# Redesigning a minibinder for a Neisseria cold-shock protein

The target, a Neisseria cold-shock protein: MRYYGTITRWNSKRGFGAATIEDTGQEIFLALAAFTTLTRLPAEGQHISFNITEGRRGRKEAENVCFTLDCADCFDVLVPPPKNPSPANRPSSA

The starting binder, 67 residues long: SPSDEEREFVEKYRRFFKENPELAREIIKKSYGENVDFEKLDIEAVVREFAKDAAEFKKEVNGDEEN

Folding the sequences together gives this model.
């Protein structure tokens, strides 16, 4: 089951927080280790997708967490260049 | 002694720090200050402290401390 939500609480000093599930408004715990790939630290307001797992005493947490843009096969990473890019615009091509 | 859930978070934070050293440094600096000495840091103590707080917050989110 894949869920979608927004990070609504984030403790930057400890690397955990909660997301609010889009359809239900229910909070779900998440920690950094639940993210499959991180290039930057999470923050409030970021949109994520995840699965929910149930741990001890019926306590739920998010797992296999992805930022929605990262899970979309990085279309934003492949933004095509302008029709006539400046020579300095693509130095990495050398 | 730490709970089973806390021990699970210990393993999760330990793995995260090993796999994401640059992000781990950012978080540790937020926690312990910009001048922390990573070469002398007791990483296992950090992991245990973070795991304890994570387990406590998970209880809160799951309503163990709700009205």
């Amino acid at each position: 089951m894949r869920y979608y939500g927004t990070i609504t609480r984030w403790n930057s000093k400890r690397g955990f927080g909660a997301a609010t599930i889009e359809d239900t408004g229910q909070e779900i715990f998440l920690a950094l280790a639940a993210f499959t790939t991180l290039t930057r630290l999470p923050a409030e307001g970021q949109h994520i997708s995840f699965n929910i797992t149930e741990g001890r005493r019926g306590r739920k947490e998010a797992e296999n967490v992805c930022f929605t843009l990262d899970c979309a096969d990085c279309f934003d990473v492949l933004v095509p260049p302008p029709k006539n890019p400046s020579p300095a615009n693509r130095p990495s091509s050398a | 002694s730490p709970s089973d859930e806390e021990r699970e978070f210990v393993e999760k934070y330990r793995r995260f720090f090993k796999e994401n050293p640059e992000l781990a440094r950012e978080i540790i600096k937020k926690s312990y200050g910009e001048n922390v000495d990573f070469e002398k840091l007791d990483i296992e103590a950090v992991v245990r402290e973070f795991a304890k707080d994570a387990a406590e917050f998970k209880k809160e989110v799951n309503g163990d401390e709700e009205n």

The binder's three helices cover a site that mixes greasy side chains (target Phe16, Phe29, Leu32, Leu38, Leu41) with charged ones (target Arg9, Arg14, Arg56, Arg59, Glu61). Each step alters the parent, the best design so far. All structures and binding changes here are computed predictions, not measurements.

## p.Glu8Gln and p.Glu60Pro

Binder Glu8 forms a salt bridge with target Arg56, and binder Glu60 with target Arg9. What happens with glutamine and proline in their places?

Computed binding falls sharply. The model cannot place the binder reliably, so new contacts are unknown. Lost charges could be responsible, as could a proline disrupting helix 3.

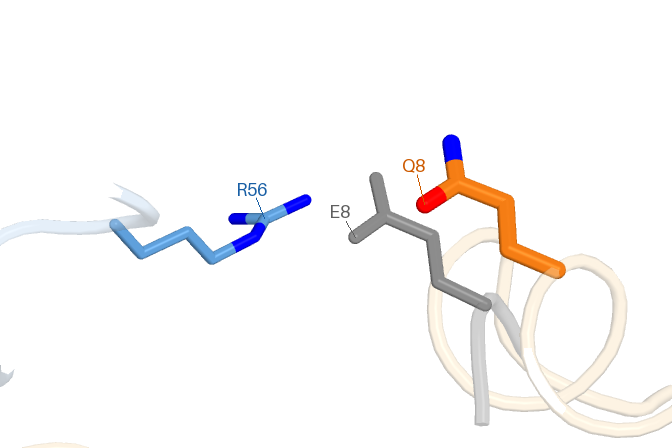
The p.Glu8Gln change beside target Arg56, with the old side chain gray, the new one orange and target residues blue. Only one of the repeated predictions is pictured each time, with dashes for its possible hydrogen bonds; the discussion ignores those that don't recur across predictions.

## p.Tyr13Trp

Binder Tyr13 hydrogen-bonds to the backbone of target Arg14. How does tryptophan compare?

It is predicted to weaken binding. The larger ring touches target Arg14, Gly15 and Leu32, but the hydrogen bond is gone, suggesting that extra surface does not replace a well-placed hydroxyl.

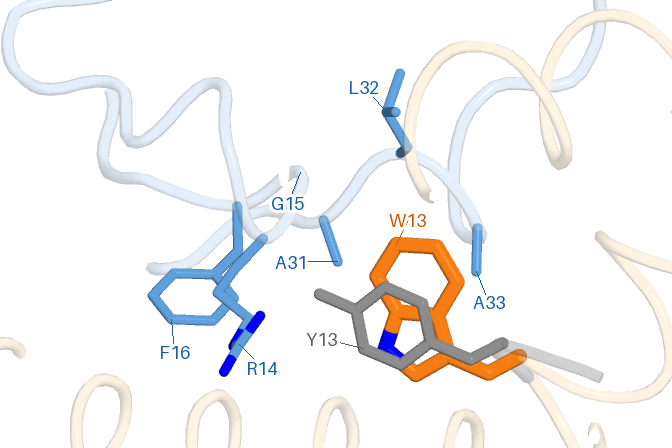
The p.Tyr13Trp change with target Arg14, Gly15 and Leu32.

## p.Lys30Leu

Binder Lys30 rests against target Ser12 and Lys13. What does leucine do there?

Computed binding is essentially unchanged, and the parent stays. Leucine reaches the same residues, so this contact probably needs no charge.

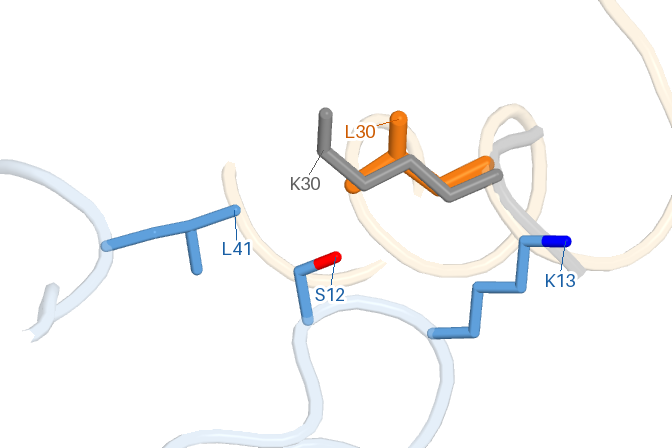
The p.Lys30Leu change near target Ser12, Lys13 and Leu41.

## p.Leu23Gln and p.Phe57His

Binder Leu23 lies against target Leu38, Arg40 and Leu41, while binder Phe57 spans target Arg9, Phe16, Gly17, Ala18 and Phe29. What if both become more polar?

Predicted binding is much weaker. Gln23 keeps only target Leu38. His57 hydrogen-bonds to the backbone of target Gly17 but loses Arg9 and Ala18. Poorer hydrophobic packing at either position could explain the drop.

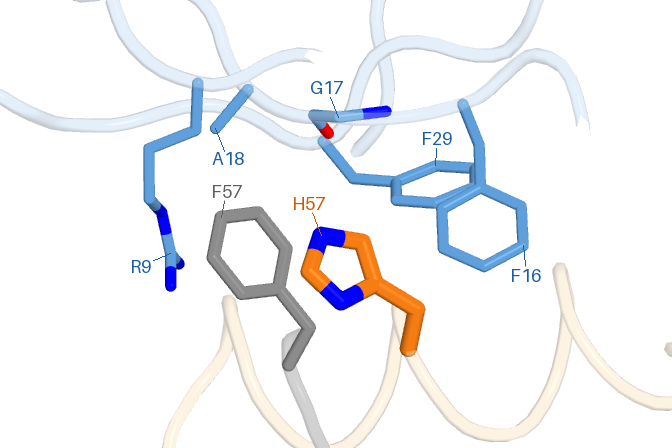
The p.Phe57His change with target Arg9, Phe16, Gly17, Ala18 and Phe29.

## p.Ala54Ser and p.Lys58Arg

Binder Ala54 touches target Phe16. Binder Lys58 runs along target Phe29 and Arg59 and pairs with Glu61. How do serine and arginine fare?

Computed binding goes down. Both keep the old partners, though binder Glu8 loses its bridge to target Arg56. The contacts single out neither change.

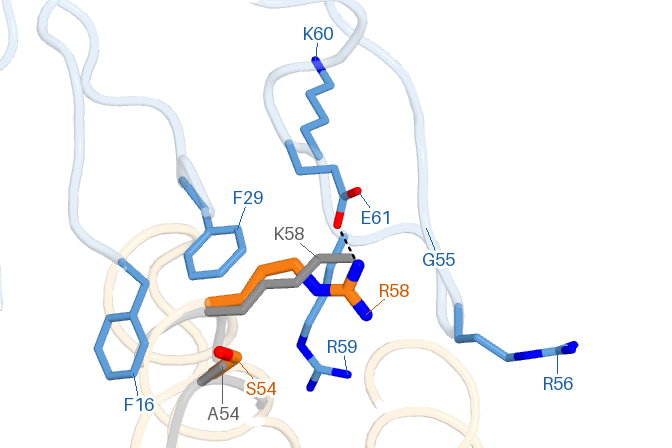
The p.Lys58Arg and p.Ala54Ser changes with target Phe16, Phe29, Arg59 and Glu61.

## p.Phe57Leu

Binder Phe57 covers the patch around target Phe16 and Phe29. What follows if it alone becomes leucine?

The change is predicted to weaken binding greatly. Like histidine, leucine retains target Phe16, Gly17 and Phe29 but misses Arg9 and Ala18. Being hydrophobic seems insufficient without the broad, flat ring.

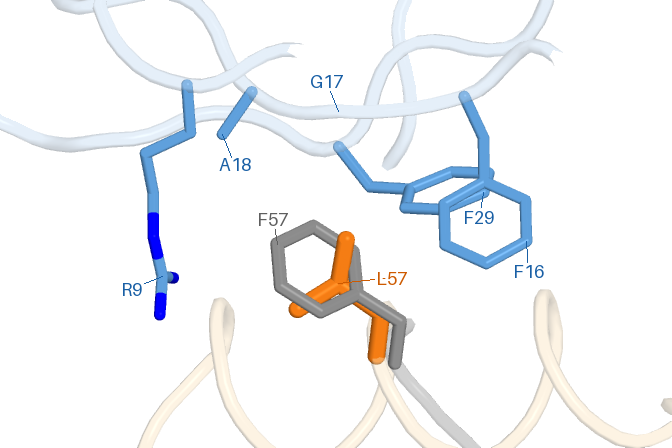
The p.Phe57Leu change with target Arg9, Phe16, Ala18 and Phe29.

## p.Asp4Tyr and p.Lys58Asp

Binder Asp4 touches target Arg56, and binder Lys58 pairs with target Glu61. What comes of a ring at the first and a reversed charge at the second?

Predicted binding declines. Tyr4 still touches target Arg56. Asp58 bridges to target Arg59 but sits near the like-charged Glu61, while binder Glu8 and Asp64 lose their bridges. The new pairing may not cover those costs.

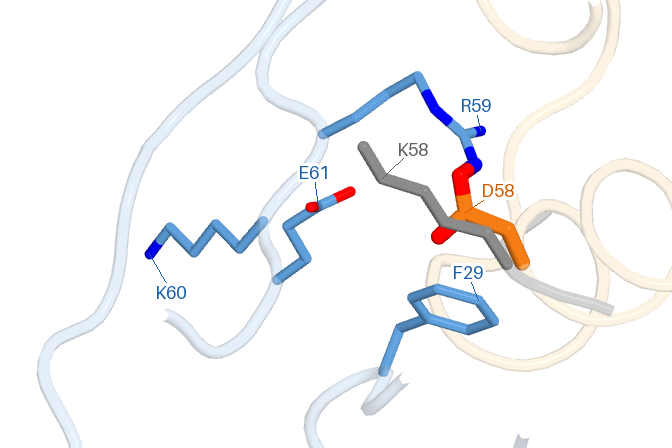
The p.Lys58Asp change with target Phe29, Arg59 and Glu61.

## p.Leu23His and p.Asn62Gly

Binder Leu23 meets target Leu38, Arg40 and Leu41. Binder Asn62 touches target Arg59 and hydrogen-bonds to the backbone of target Lys60. What do histidine and glycine bring?

Together they lower computed binding. His23 loses target Arg40, and Gly62, lacking a side chain, makes no lasting contact. Either loss might matter.

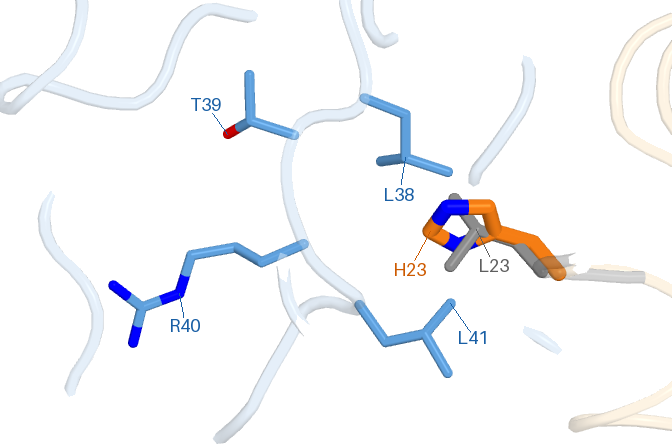
The p.Leu23His change with target Leu38, Arg40 and Leu41.

## p.Lys12Arg and p.Asp64Glu

Binder Lys12 touches target Ala33 and pairs with Glu61, while binder Asp64 pairs with target Arg59. What if both grow longer but keep their charges?

The pair is predicted to strengthen binding, and this design becomes the parent. Both salt bridges persist. Longer side chains may reach their partners more comfortably, though neither change can be credited alone.

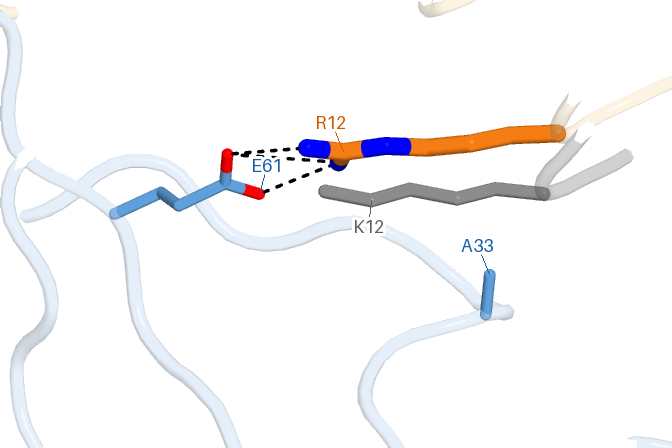
The p.Lys12Arg change with target Ala33 and Glu61.

## p.Glu8His and p.Glu60Asn

Binder Glu8 and Glu60 bridge to target Arg56 and Arg9, respectively. How does the parent respond to histidine and asparagine?

Computed binding drops steeply. His8 leaves target Arg56 and hydrogen-bonds to Glu61, while Asn60 has no consistent partner. No proline is involved this time, so the lost charge pairing is a plausible cause.

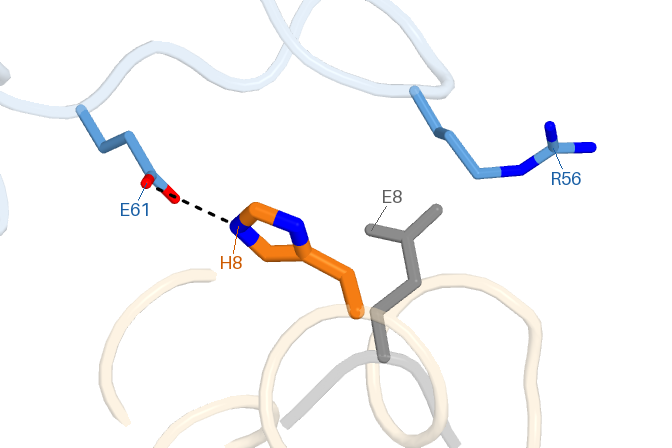
The p.Glu8His change with target Arg56 and Glu61.

## p.Asp53Met and p.Lys58Ser

Binder Asp53 touches target Phe16 and pairs with Arg14, and binder Lys58 pairs with target Glu61. What happens with uncharged methionine and serine?

Binding is predicted to weaken substantially. Met53 still touches target Arg14 and Phe16, and the short Ser58 reaches only Phe29. The vanished salt bridges probably contribute.

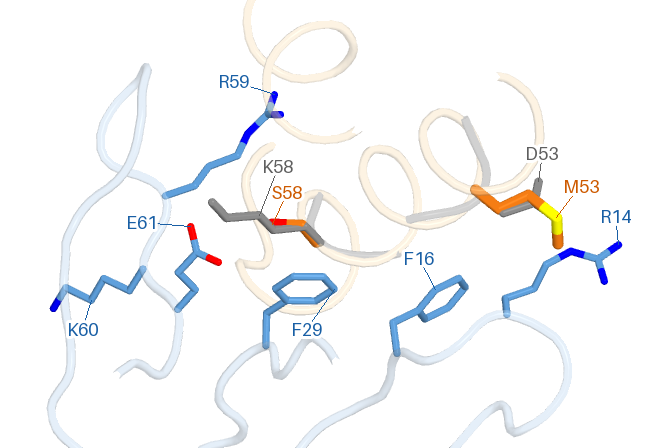
The p.Lys58Ser and p.Asp53Met changes with target Arg14, Phe16, Phe29 and Glu61.

## p.Glu56Arg

Binder Glu56, in helix 3, makes no regular contact with the target. What does reversing its charge do?

Computed binding goes up, and the change is carried forward. The new arginine has no lasting target partner either, so contacts do not explain the gain. An effect within the binder is possible.

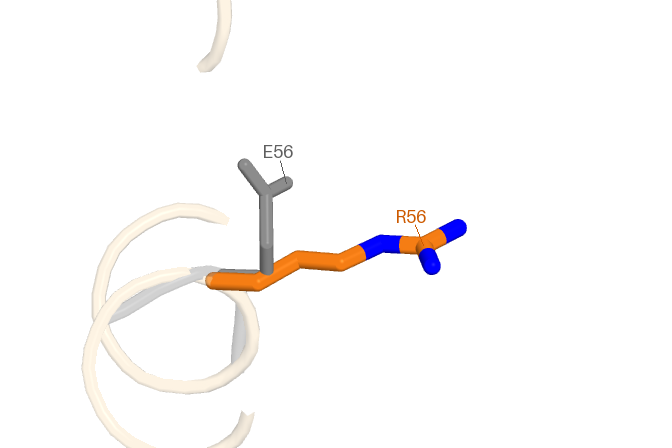
The p.Glu56Arg change, with no target residue near enough to draw.

## p.Asn20Trp

Binder Asn20 sits in a loop and only grazes target Leu38. How does a bulky tryptophan do?

Predicted binding goes down. Trp20 finds no stable partner, while binder Phe16 loses target Leu38 and binder Leu23 loses target Arg40. The ring may unsettle neighbouring packing.

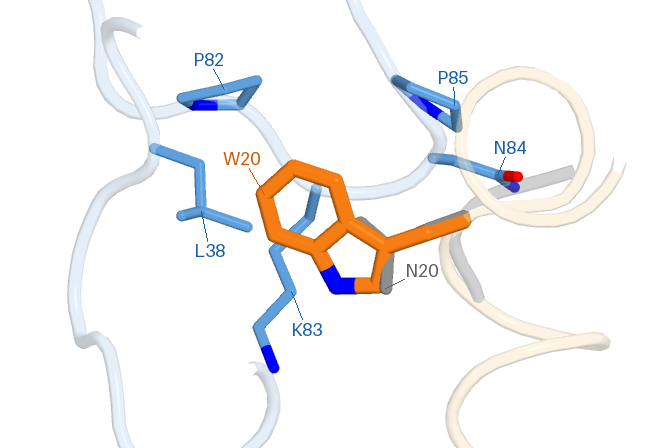
The p.Asn20Trp change near target Leu38 and Pro82 to Pro85, with the old binder overlaid on the new pose.

## p.Phe50Met and p.Asp53Glu

Binder Phe50 lies against target Arg14, which binder Asp53 holds in a salt bridge. What do methionine and glutamate make of this arrangement?

The predicted loss of binding is large. Both keep the old contacts, but binder Ser31 loses its hydrogen bond to target Arg14. That arginine may need precisely shaped surroundings.

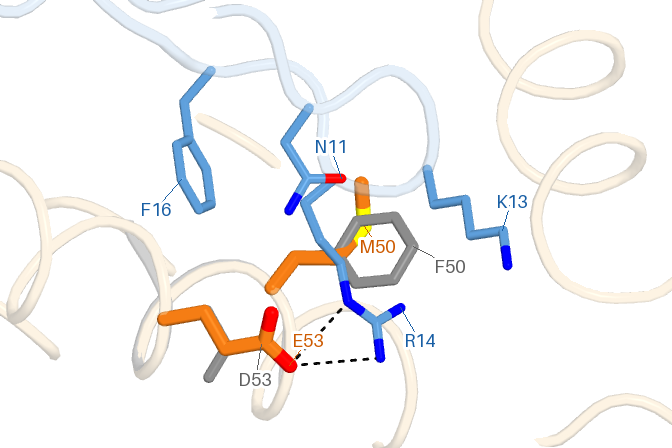
The p.Asp53Glu and p.Phe50Met changes with target Arg14 and Phe16.

## p.Phe50Trp and p.Lys58Gln

Binder Phe50 flanks target Arg14, and binder Lys58 reaches target Glu61. What about a larger ring together with a neutral amide?

Computed binding falls a long way. Trp50 stays against target Arg14, while Gln58 keeps Phe29 and Arg59 but loses Glu61. The missing bridge, the added bulk or both could be responsible.

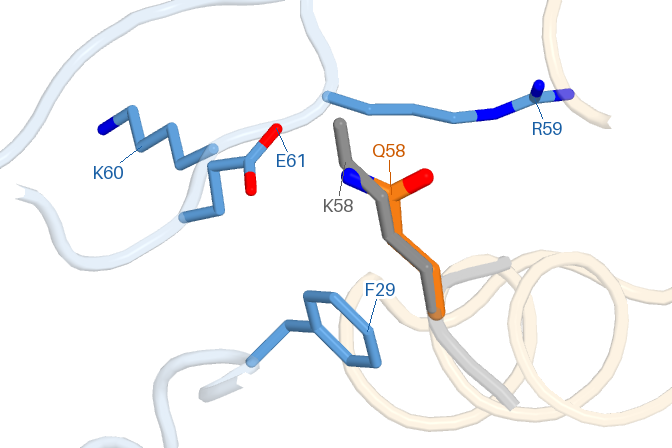
The p.Lys58Gln change with target Phe29, Arg59 and Glu61.

## p.Lys58Phe

Binder Lys58 contacts target Phe29 and Arg59 and bridges to Glu61. What does phenylalanine do as the only change?

It is predicted to weaken binding. The ring touches the same residues but cannot form the salt bridge. Charge probably matters, although the earlier arginine variant, which also carried p.Ala54Ser, hints that it may not be enough.

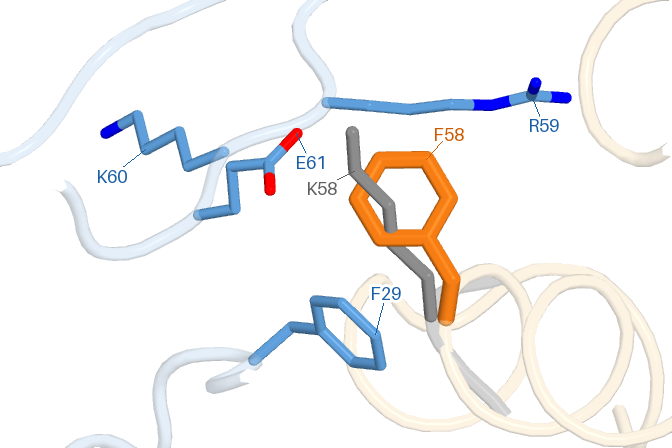
The p.Lys58Phe change with target Phe29, Arg59 and Glu61.

## p.Glu5Asp and p.Ser31Gly

Binder Glu5 pairs with target Arg59. Binder Ser31 hydrogen-bonds to target Arg14 and the backbone of Lys13. What if both shrink?

Computed binding decreases. Asp5 keeps the bridge, whereas Gly31 merely brushes target Lys13. The lost hydrogen bonds seem the likelier cause, though the changes are not tested separately.

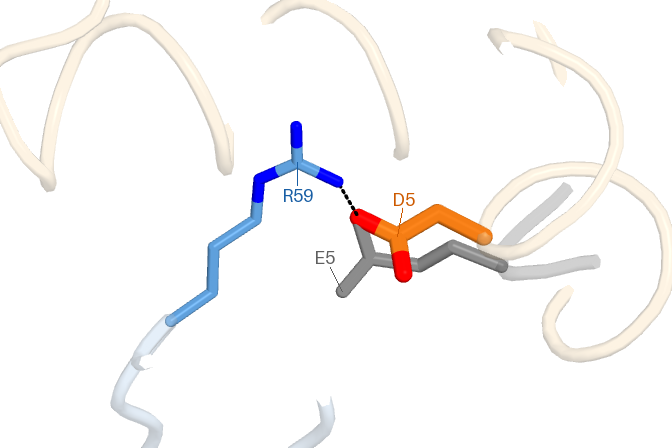
The p.Glu5Asp change beside target Arg59.

## p.Arg12Phe

In the parent, binder Arg12 touches target Ala33 and pairs with Glu61. How does phenylalanine compare?

Predicted binding is far weaker. Phe12 settles against target Leu32 and Ala33 and gives up the bridge. Lysine and arginine both make that bridge, which suggests that this position needs a positive charge.

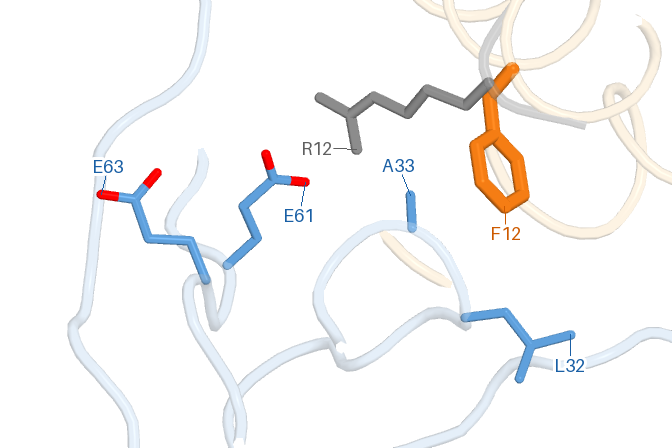
The p.Arg12Phe change with target Leu32, Ala33 and Glu61.

## p.Ile27Leu and p.Glu60Ile

Binder Ile27 touches target Leu41, while binder Glu60 has no persistent target contact in this parent. What do leucine and isoleucine do?

They are predicted to strengthen binding, and both are kept. Leu27 lies against target Lys13 and Arg14, binder Lys30 shifts from target Lys13 to Leu41, and Ile60 makes no regular contact. Helix 2 may fit better, though the credit cannot be divided. Since Glu60 is dispensable here, the earlier paired losses may owe more to replacing binder Glu8.

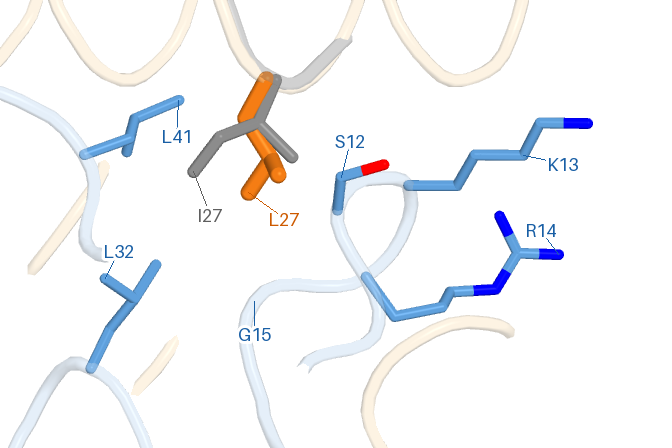
The p.Ile27Leu change with target Lys13, Arg14 and Leu41.

## The resulting design

The best design overall: SPSDEEREFVERYRRFFKENPELARELIKKSYGENVDFEKLDIEAVVREFAKDAARFKKIVNGEEEN

It carries p.Lys12Arg, p.Ile27Leu, p.Glu56Arg, p.Glu60Ile and p.Asp64Glu. Its predicted binding is far stronger than the starting binder's, and its interface is modelled with confidence.

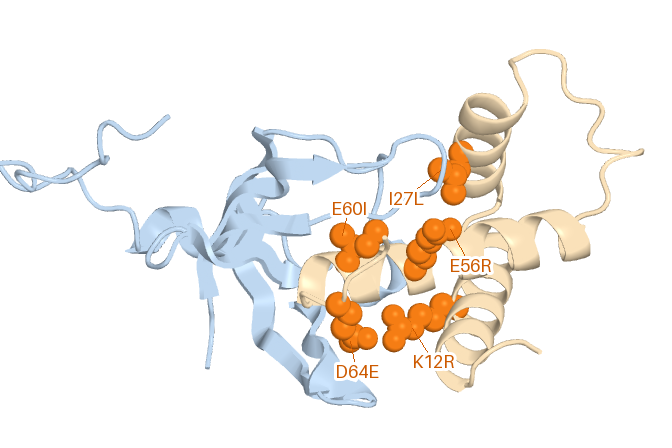
The final complex, with the target pale blue, the binder pale orange and side chains that differ from the start as orange spheres.

## What this target wants

The predictions favor phenylalanine at binder position 57, over target Phe16 and Phe29, and leucines at binder positions 23 and 27. Around target Arg14, they favor keeping binder Tyr13 and Ser31 for hydrogen bonds, Phe50 for packing and Asp53 for charge. They also favor positive side chains facing target Glu61 (binder Arg12 and Lys58) and acidic ones facing target Arg56 and Arg59 (binder Glu8, Glu5 and Glu64). Several of these preferences rest on paired changes and are less certain. Binder position 30 accepts lysine or leucine, and arginine is favored at binder position 56 for reasons that remain unclear.

The predictions argue against shrinking the ring at binder position 57, adding bulk to the loop at position 20, and trading the salt bridges to target Glu61 or the hydrogen bond of binder Tyr13 for more aromatic surface.